Engineer: The target is an ABM domain-containing protein from Acidothermus, possibly a single domain of it: MWEARIHRGQLDEFCVWVRDAAWPQYRAAPGFCGGELYRSDEQSRAVVVSRWTDADALADGNNWFDLGAERFCAGDAKAWEFTVVPVE

The starting binder is a nanobody, numbered sequentially along its chain: QVQLQESGGGLVQAGGSLRLSCAASGRTFIINPMGWFRQAPGKEREFVAAVARVRGTTYNADSVKGRFTISRDNAKNTVSLQMNSLKPEDTAVYYCAANVKNLNTGEITLYWGQGTQVTVSS

The predicted pose of the binder on its target:
């Protein structure tokens, strides 16, 4: 899970960049299992969730995203790694 | 504490080449990925290139595609940026960057070096 505040007025551009630049890279990355992009207009904030087959796939496939997203971030982006817990 | 140290900057003529290096060191941290940004006077910092730690997958900004090559030496925990066919527009301070995982909190943040100047003269 990745989260950051986005520069005011750039949230639409960021979402387009994620869709058009970042997501094709994720889809091509070994071990990518899907994900979602979330936005909050009120907070000028975005969250990206990505799912991977294992921790090494995550480490390799996700690292360029943080570097590519930096120009949109109004403050420090933060990321956390989680294990899926089935609830259904 | 994590330390990123850039080297290899300098003055070069247009059409020339430079090789930048970044050494990463630290204790109790996992450092991944490694990459490069640049900032020209009066401009925003822009992404240049990145390389994955485990599989070595590389990523390049369109502005440097075909001219710059990033590489990684896992044994020395260093990353290098080979810059060919340099243009005056490539003049900037170049920053090494890495994702750093804090082993105490689990938080992953982007960490920056101090920067190295690259100047391309006509």
């Amino acid at each position: 899970m990745w989260e950051a505040r986005i520069h005011r007025g750039q949230l639409d551009e960021f979402c387009v960049w994620v869709r058009d630049a970042a997501w094709p890279q994720y889809r091509a990355a070994p071990g990518f299992c899907g994900g979602e992009l979330y936005r909050s207009d009120e907070q000028s904030r975005a969250v990206v969730v990505s799912r991977w087959t294992d921790a090494d796939a995550l480490a390799d496939g996700n690292n360029w995203f943080d570097l590519g997203a930096e120009r949109f971030c109004a403050g420090d982006a933060k990321a956390w790694e989680f294990t899926v817990v089935p609830v259904e | 504490q994590v330390q990123l140290q850039e080297s290899g900057g300098g003055l070069v003529q247009a059409g020339g080449s430079l090789r930048l290096s970044c050494a990463a060191s630290g204790r109790t941290f996992i450092i991944n990925p490694m990459g490069w940004f640049r900032q020209a006077p009066g401009k925003e910092r822009e992404f240049v290139a990145a390389v994955a730690r485990v599989r070595g997958t590389t990523y390049n900004a369109d502005s440097v595609k075909g001219r710059f090559t990033i590489s990684r030496d896992n044994a020395k925990n260093t990353v290098s940026l080979q810059m060919n066919s340099l243009k005056p527009e490539d003049t900037a301070v170049y920053y090494c960057a890495a994702n750093v995982k804090n082993l105490n909190t689990g938080e992953i943040t982007l960490y920056w070096g101090q920067g190295t100047q690259v100047t391309v003269s006509s």

Analyst: None of these binders has been made or assayed, so the structures and binding effects are all predictions.

Engineer: The first mutation is A97->Y in the binder's CDR3, where alanine only grazes the target's L67. What happens?

Analyst: Computed binding goes down, and the starting design remains the running best. The variant has no reliable placement on the target, so its contacts are unknown. A tyrosine ring may need more room than this position offers.

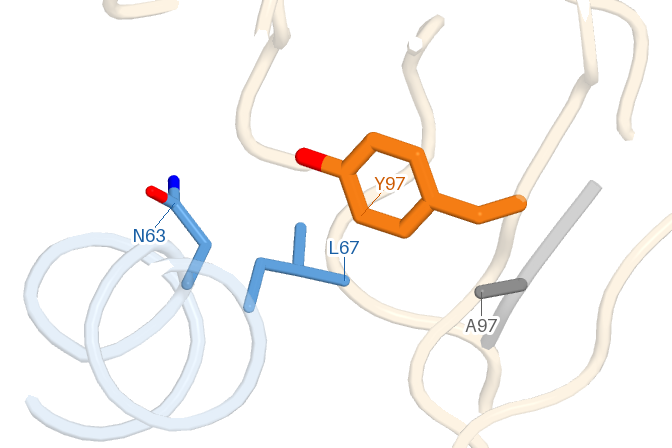
Binder mutation A97->Y near target N63 and L67, with the old side chain gray, the new one orange and target residues blue. Here and below, any dashes link polar atoms that lie close in one sampled model; the text counts only contacts that most of the models share.

Engineer: What about V54->Y + R55->H + T105->F + L110->E? In CDR2, V54 and R55 lie against target D60 and hydrogen-bond to it through their backbones, with R55 adding a salt bridge. In CDR3, T105 skims target W80, and L110 rests on target L67 and E70.

Analyst: The combination is predicted to be harmful and gives no dependable complex. Glutamate at binder position 110 could be repelled by target E70, but the blame cannot be assigned to any one mutation.

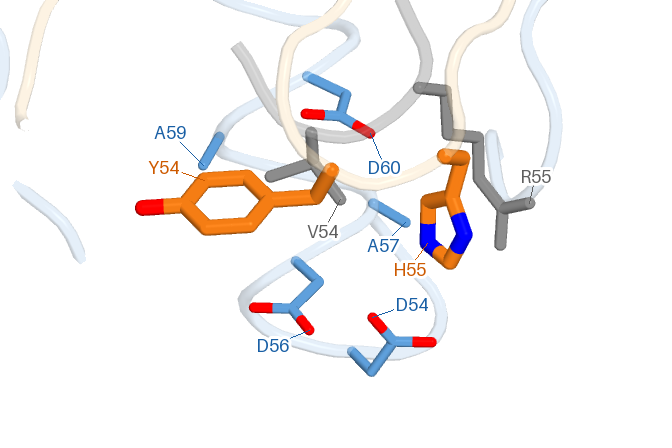
Binder mutations V54->Y + R55->H near target D54, D56, A57, A59 and D60.

Engineer: E107 in CDR3 sits against target K78 and W80 and forms a salt bridge with the lysine. How does E107->Q fare?

Analyst: Predicted affinity is about the same, so the mutation is not kept. Glutamine touches both target residues without forming the salt bridge, which suggests that the charge contributes little.

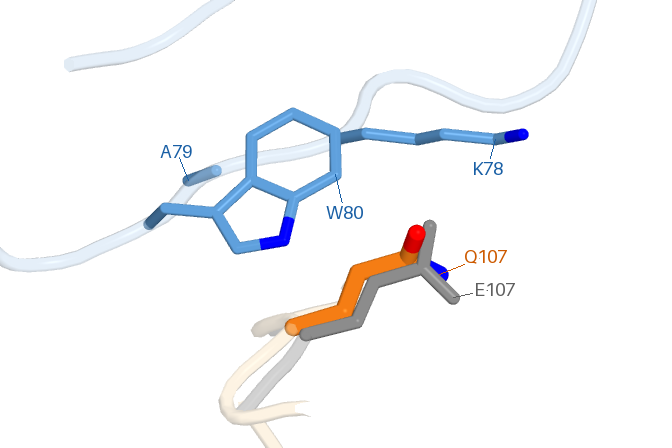
Binder mutation E107->Q beside target K78, A79 and W80.

Engineer: Next is R53->K + K101->E + G106->S + L110->M. R53 in CDR2 brushes target D60. In CDR3, K101 forms a salt bridge with target E81, G106 lightly touches target A79 and W80, and L110 covers target L67 and E70.

Analyst: That is a predicted loss, with no clear binding arrangement. Reversing the charge facing target E81 is a plausible cause, since attraction would become repulsion, but the other mutations could contribute too.

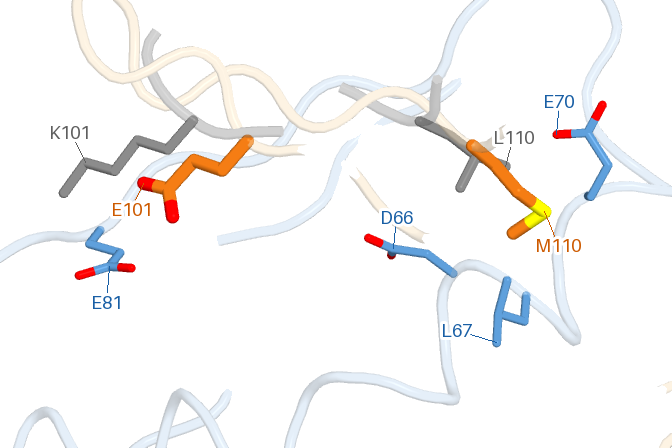
Binder mutations L110->M + K101->E with target D66, L67, E70 and E81.

Engineer: And I108->N? This CDR3 isoleucine contacts A79 and E81 on a target strand, and its backbone hydrogen-bonds to that of A79.

Analyst: The variant is predicted to bind more weakly, and its position on the target is uncertain. Asparagine could in principle make the same backbone bond, so losing the nonpolar side chain is the likelier problem.

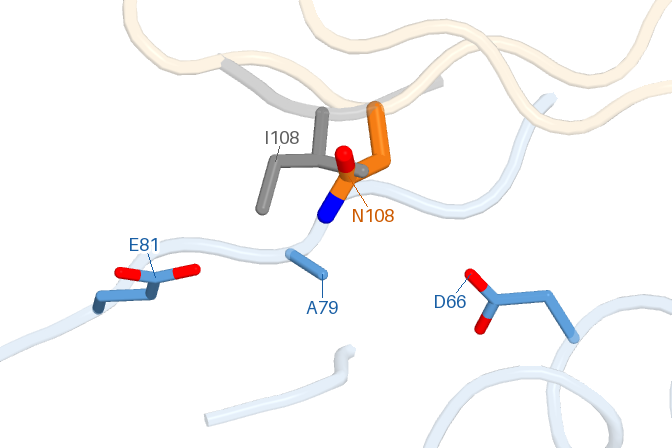
Binder mutation I108->N near target D66, A79 and E81.

Engineer: What does R55->S do? The binder's arginine has packing, a salt bridge and a backbone hydrogen bond with target D60.

Analyst: It is predicted to be harmless, though no improvement on the running best. Serine keeps the backbone bond and adds a side-chain hydrogen bond to target D60, which may offset the missing salt bridge.

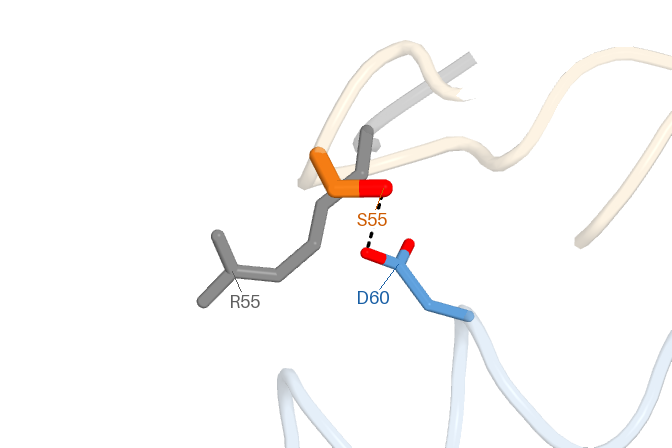
Binder mutation R55->S beside target D60.

Engineer: Back to binder E107, which leans on target W80 and pairs with target K78. What about E107->W?

Analyst: Computed binding is essentially level, and glutamate stays. Tryptophan lies against target D76 and K78, and the binder shifts. Binder I108 loses its backbone bond to target A79 and its contact with E81, but reaches D66. Binder G106 takes over the backbone bond, while binder K101 also meets target A79. These exchanges seem to cancel out.

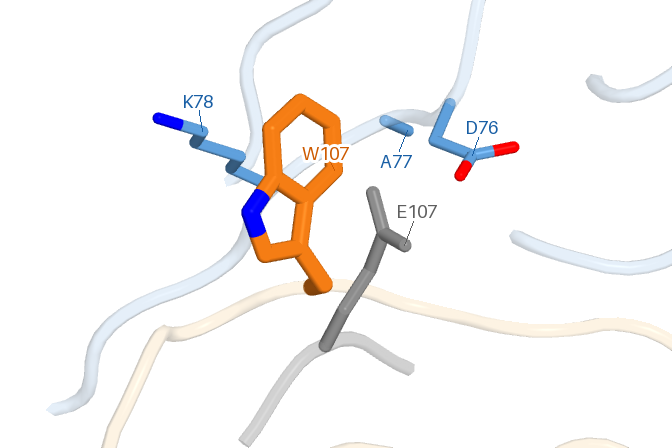
Binder mutation E107->W near target D76, A77 and K78, with the old binder overlaid on the new pose.

Engineer: Suppose the only mutation is L110->R, replacing the binder leucine that rests on target L67 and E70?

Analyst: Predicted affinity is lower, and no trustworthy pose emerges. Although arginine might be expected to pair with target E70, this spot probably suits a compact nonpolar side chain, able to sit against the target's leucine and the carbon stem of its glutamate.

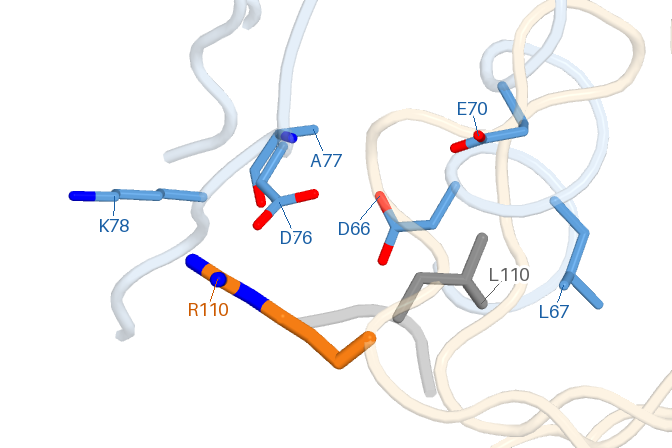
Binder mutation L110->R near target D66, L67 and E70, with the variant overlaid on the earlier pose.

Engineer: Now take V54->L + N99->Y + G106->D + L110->F. Binder V54 contacts target D60, and N99 in CDR3 touches and hydrogen-bonds to target D66. Binder G106 grazes target A79 and W80, and binder L110 meets target L67 and E70.

Analyst: Together they are predicted to be harmful, so the starting design is still the running best. The modelled complex is too uncertain to show why. Every replacement is larger than the original, making crowding possible, but no single effect can be separated out.

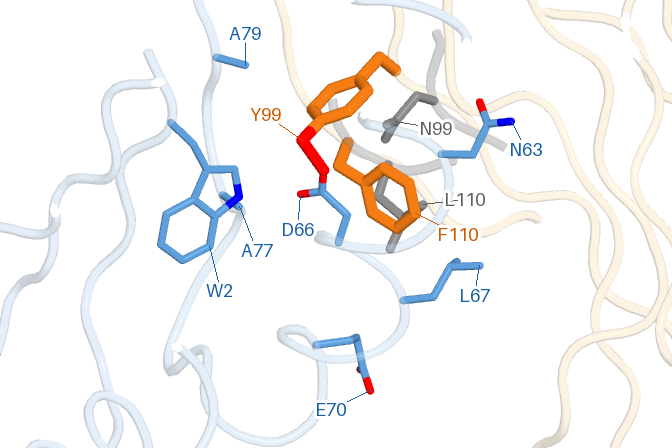
Binder mutations N99->Y + L110->F with target residues including N63, D66, L67 and E70.

Engineer: How about I108->L, at the binder isoleucine that touches target A79 and E81 and shares a backbone bond with A79?

Analyst: There is no real change in predicted affinity, and isoleucine is retained. In a shifted pose, leucine still touches target A79, but its backbone bonds to target A77, and binder E107 leaves target W80. Set beside the asparagine result, this suggests that nonpolar character matters more here than exact shape.

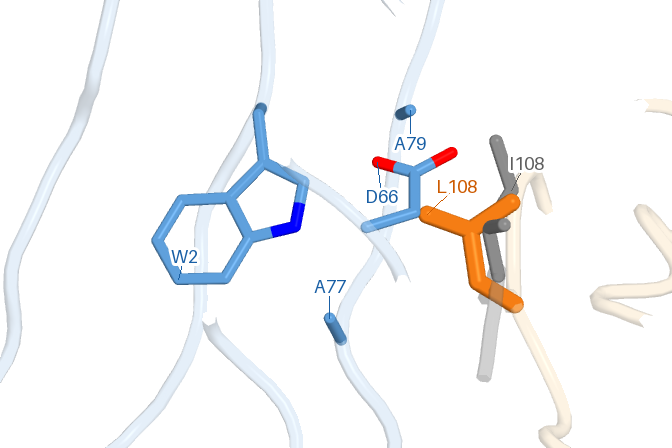
Binder mutation I108->L near target W2, D66, A77 and A79, with the old binder overlaid on the new pose.

Engineer: What does R55->H do alone, given the binder arginine's salt bridge, packing and backbone bond with target D60?

Analyst: Computed binding holds steady, leaving the running best as it is. Histidine keeps the packing and backbone bond without the salt bridge. As with serine, the positive charge looks dispensable, and this mutation alone does not account for the earlier combination's predicted loss.

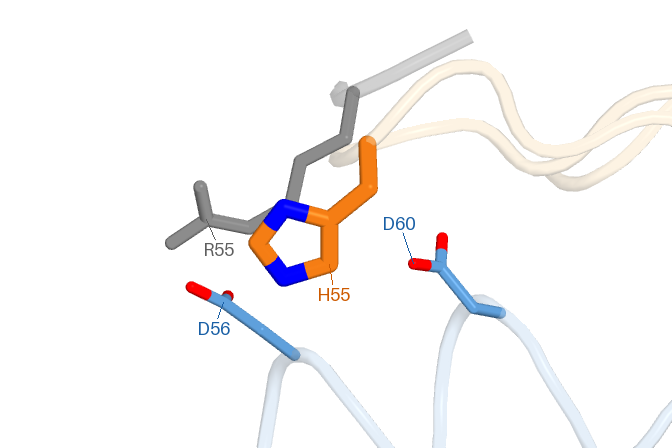
Binder mutation R55->H near target D56 and D60, with the old binder overlaid on the new pose.

Engineer: In CDR1, N32 hydrogen-bonds to the backbone of target A59. What comes of N32->W?

Analyst: It is predicted to be neutral and is not carried forward. Tryptophan gives up the hydrogen bond and spreads over target L58, A59 and E81. There appears to be room for a ring, with the added packing perhaps just repaying the lost bond.

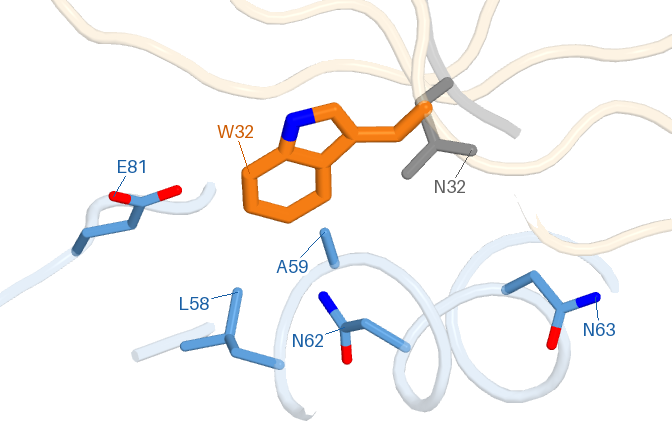
Binder mutation N32->W among target L58, A59, N62, N63 and E81.

Engineer: And N99->R, where the binder's asparagine touches target D66 and hydrogen-bonds to it?

Analyst: This is a predicted gain, and the variant becomes the running best. Arginine stays against target D66 and forms a salt bridge, which likely suits this acidic helical surface better than a neutral amide does.

The binder also moves. Its N32 gains a hydrogen bond to target D60, its R55 reaches target D56, and its T57 meets target P30. Along the strand, binder E107 loses the salt bridge to target K78 and the contact with W80, and binder I108 loses its backbone bond to target A79.

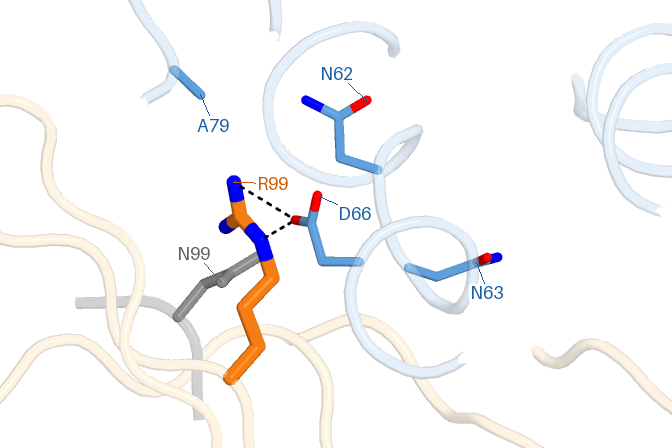
Binder mutation N99->R with target N62, N63, D66 and A79.

Engineer: On that background comes P33->A + R53->W + V54->I + R55->F. P33 in CDR1 rests on target N63, and binder R53 hardly reaches target D60. Binder V54 touches target D56 and D60, binder R55 now has a salt bridge to D56, and both backbones bond to D60. What is the result?

Analyst: Predicted affinity is far higher, and all four mutations join the running best. The pose shifts again: binder A33 contacts target N63, I54 contacts target D56, and F55 covers target D56 and D60, while W53 has no stable partner.

Binder N32 exchanges its bonds to target A59 and D60 for a backbone bond to N63, and binder A52 leaves target D60. Framework residues F37 and F47 gain contacts with target E70 and L67, respectively. A better fit along the helical surface may explain the gain, but no single mutation can take the credit.

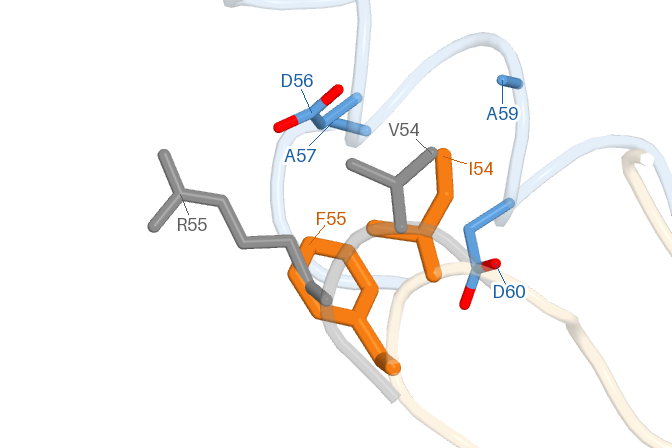
Binder mutations R55->F + V54->I beside target D56, A57, A59 and D60.

Engineer: Y59 in the binder's CDR2 lies against target N63 and W64. What happens with Y59->V?

Analyst: Computed binding goes down sharply, so tyrosine stays. The variant cannot be placed with confidence. Valine is probably too short to replace the broad ring against those target side chains.

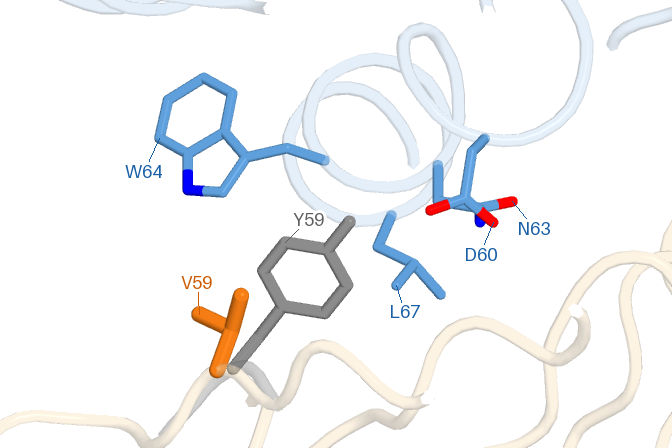
Binder mutation Y59->V near target D60, N63, W64 and L67, with the variant overlaid on the earlier pose.

Engineer: What about N32->Y? In the running best, this binder asparagine has a backbone hydrogen bond to target N63.

Analyst: The variant is predicted to bind more tightly and becomes the running best. Tyrosine settles against target A59 and E81 and hydrogen-bonds to E81. Its hydroxyl may supply what tryptophan's packing lacked, although the tryptophan sat in a different background, so the comparison is imperfect.

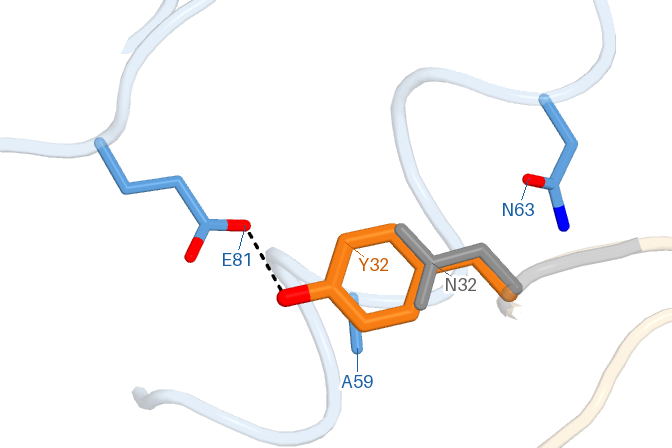
Binder mutation N32->Y with target A59, N63 and E81.

Engineer: Which design comes out best overall?

Analyst: It carries N32->Y + P33->A + R53->W + V54->I + R55->F + N99->R. Its interface is confidently modelled, and its predicted affinity is far higher than that of the starting design.

Its sequence is: QVQLQESGGGLVQAGGSLRLSCAASGRTFIIYAMGWFRQAPGKEREFVAAVAWIFGTTYNADSVKGRFTISRDNAKNTVSLQMNSLKPEDTAVYYCAARVKNLNTGEITLYWGQGTQVTVSS

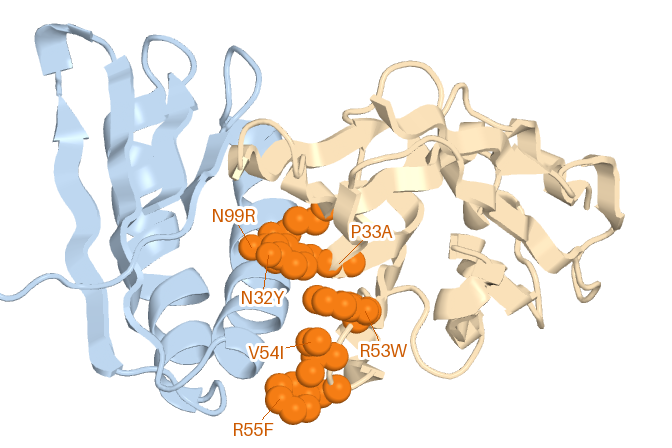
The whole final complex, with the target pale blue, the binder pale orange and side chains that differ from the start as orange spheres.

Engineer: So what does this target want from a binder?

Analyst: The predictions favor broad packing over its acidic helical surface, with well-placed polar partners. Arginine at binder position 99 pairs with target D66 and, in the final design, hydrogen-bonds to target N63 and the A59 backbone. Tyrosine suits binder position 32, reaching target E81, and position 59, covering target N63 and W64. The binder's W53, I54 and F55, favored as a group with A33, end up around target D56, A59 and D60, bonding to D60 through their backbones.

Along the target strand, the predictions favor a nonpolar residue at binder position 108, against target A79. They also favor keeping binder L110 next to target E70 and, less certainly, binder K101 opposite target E81. Charge appears optional at binder positions 55 and 107. The binder mutations they argue against are tyrosine at 97, asparagine at 108, arginine at 110 and, most strongly, valine at 59.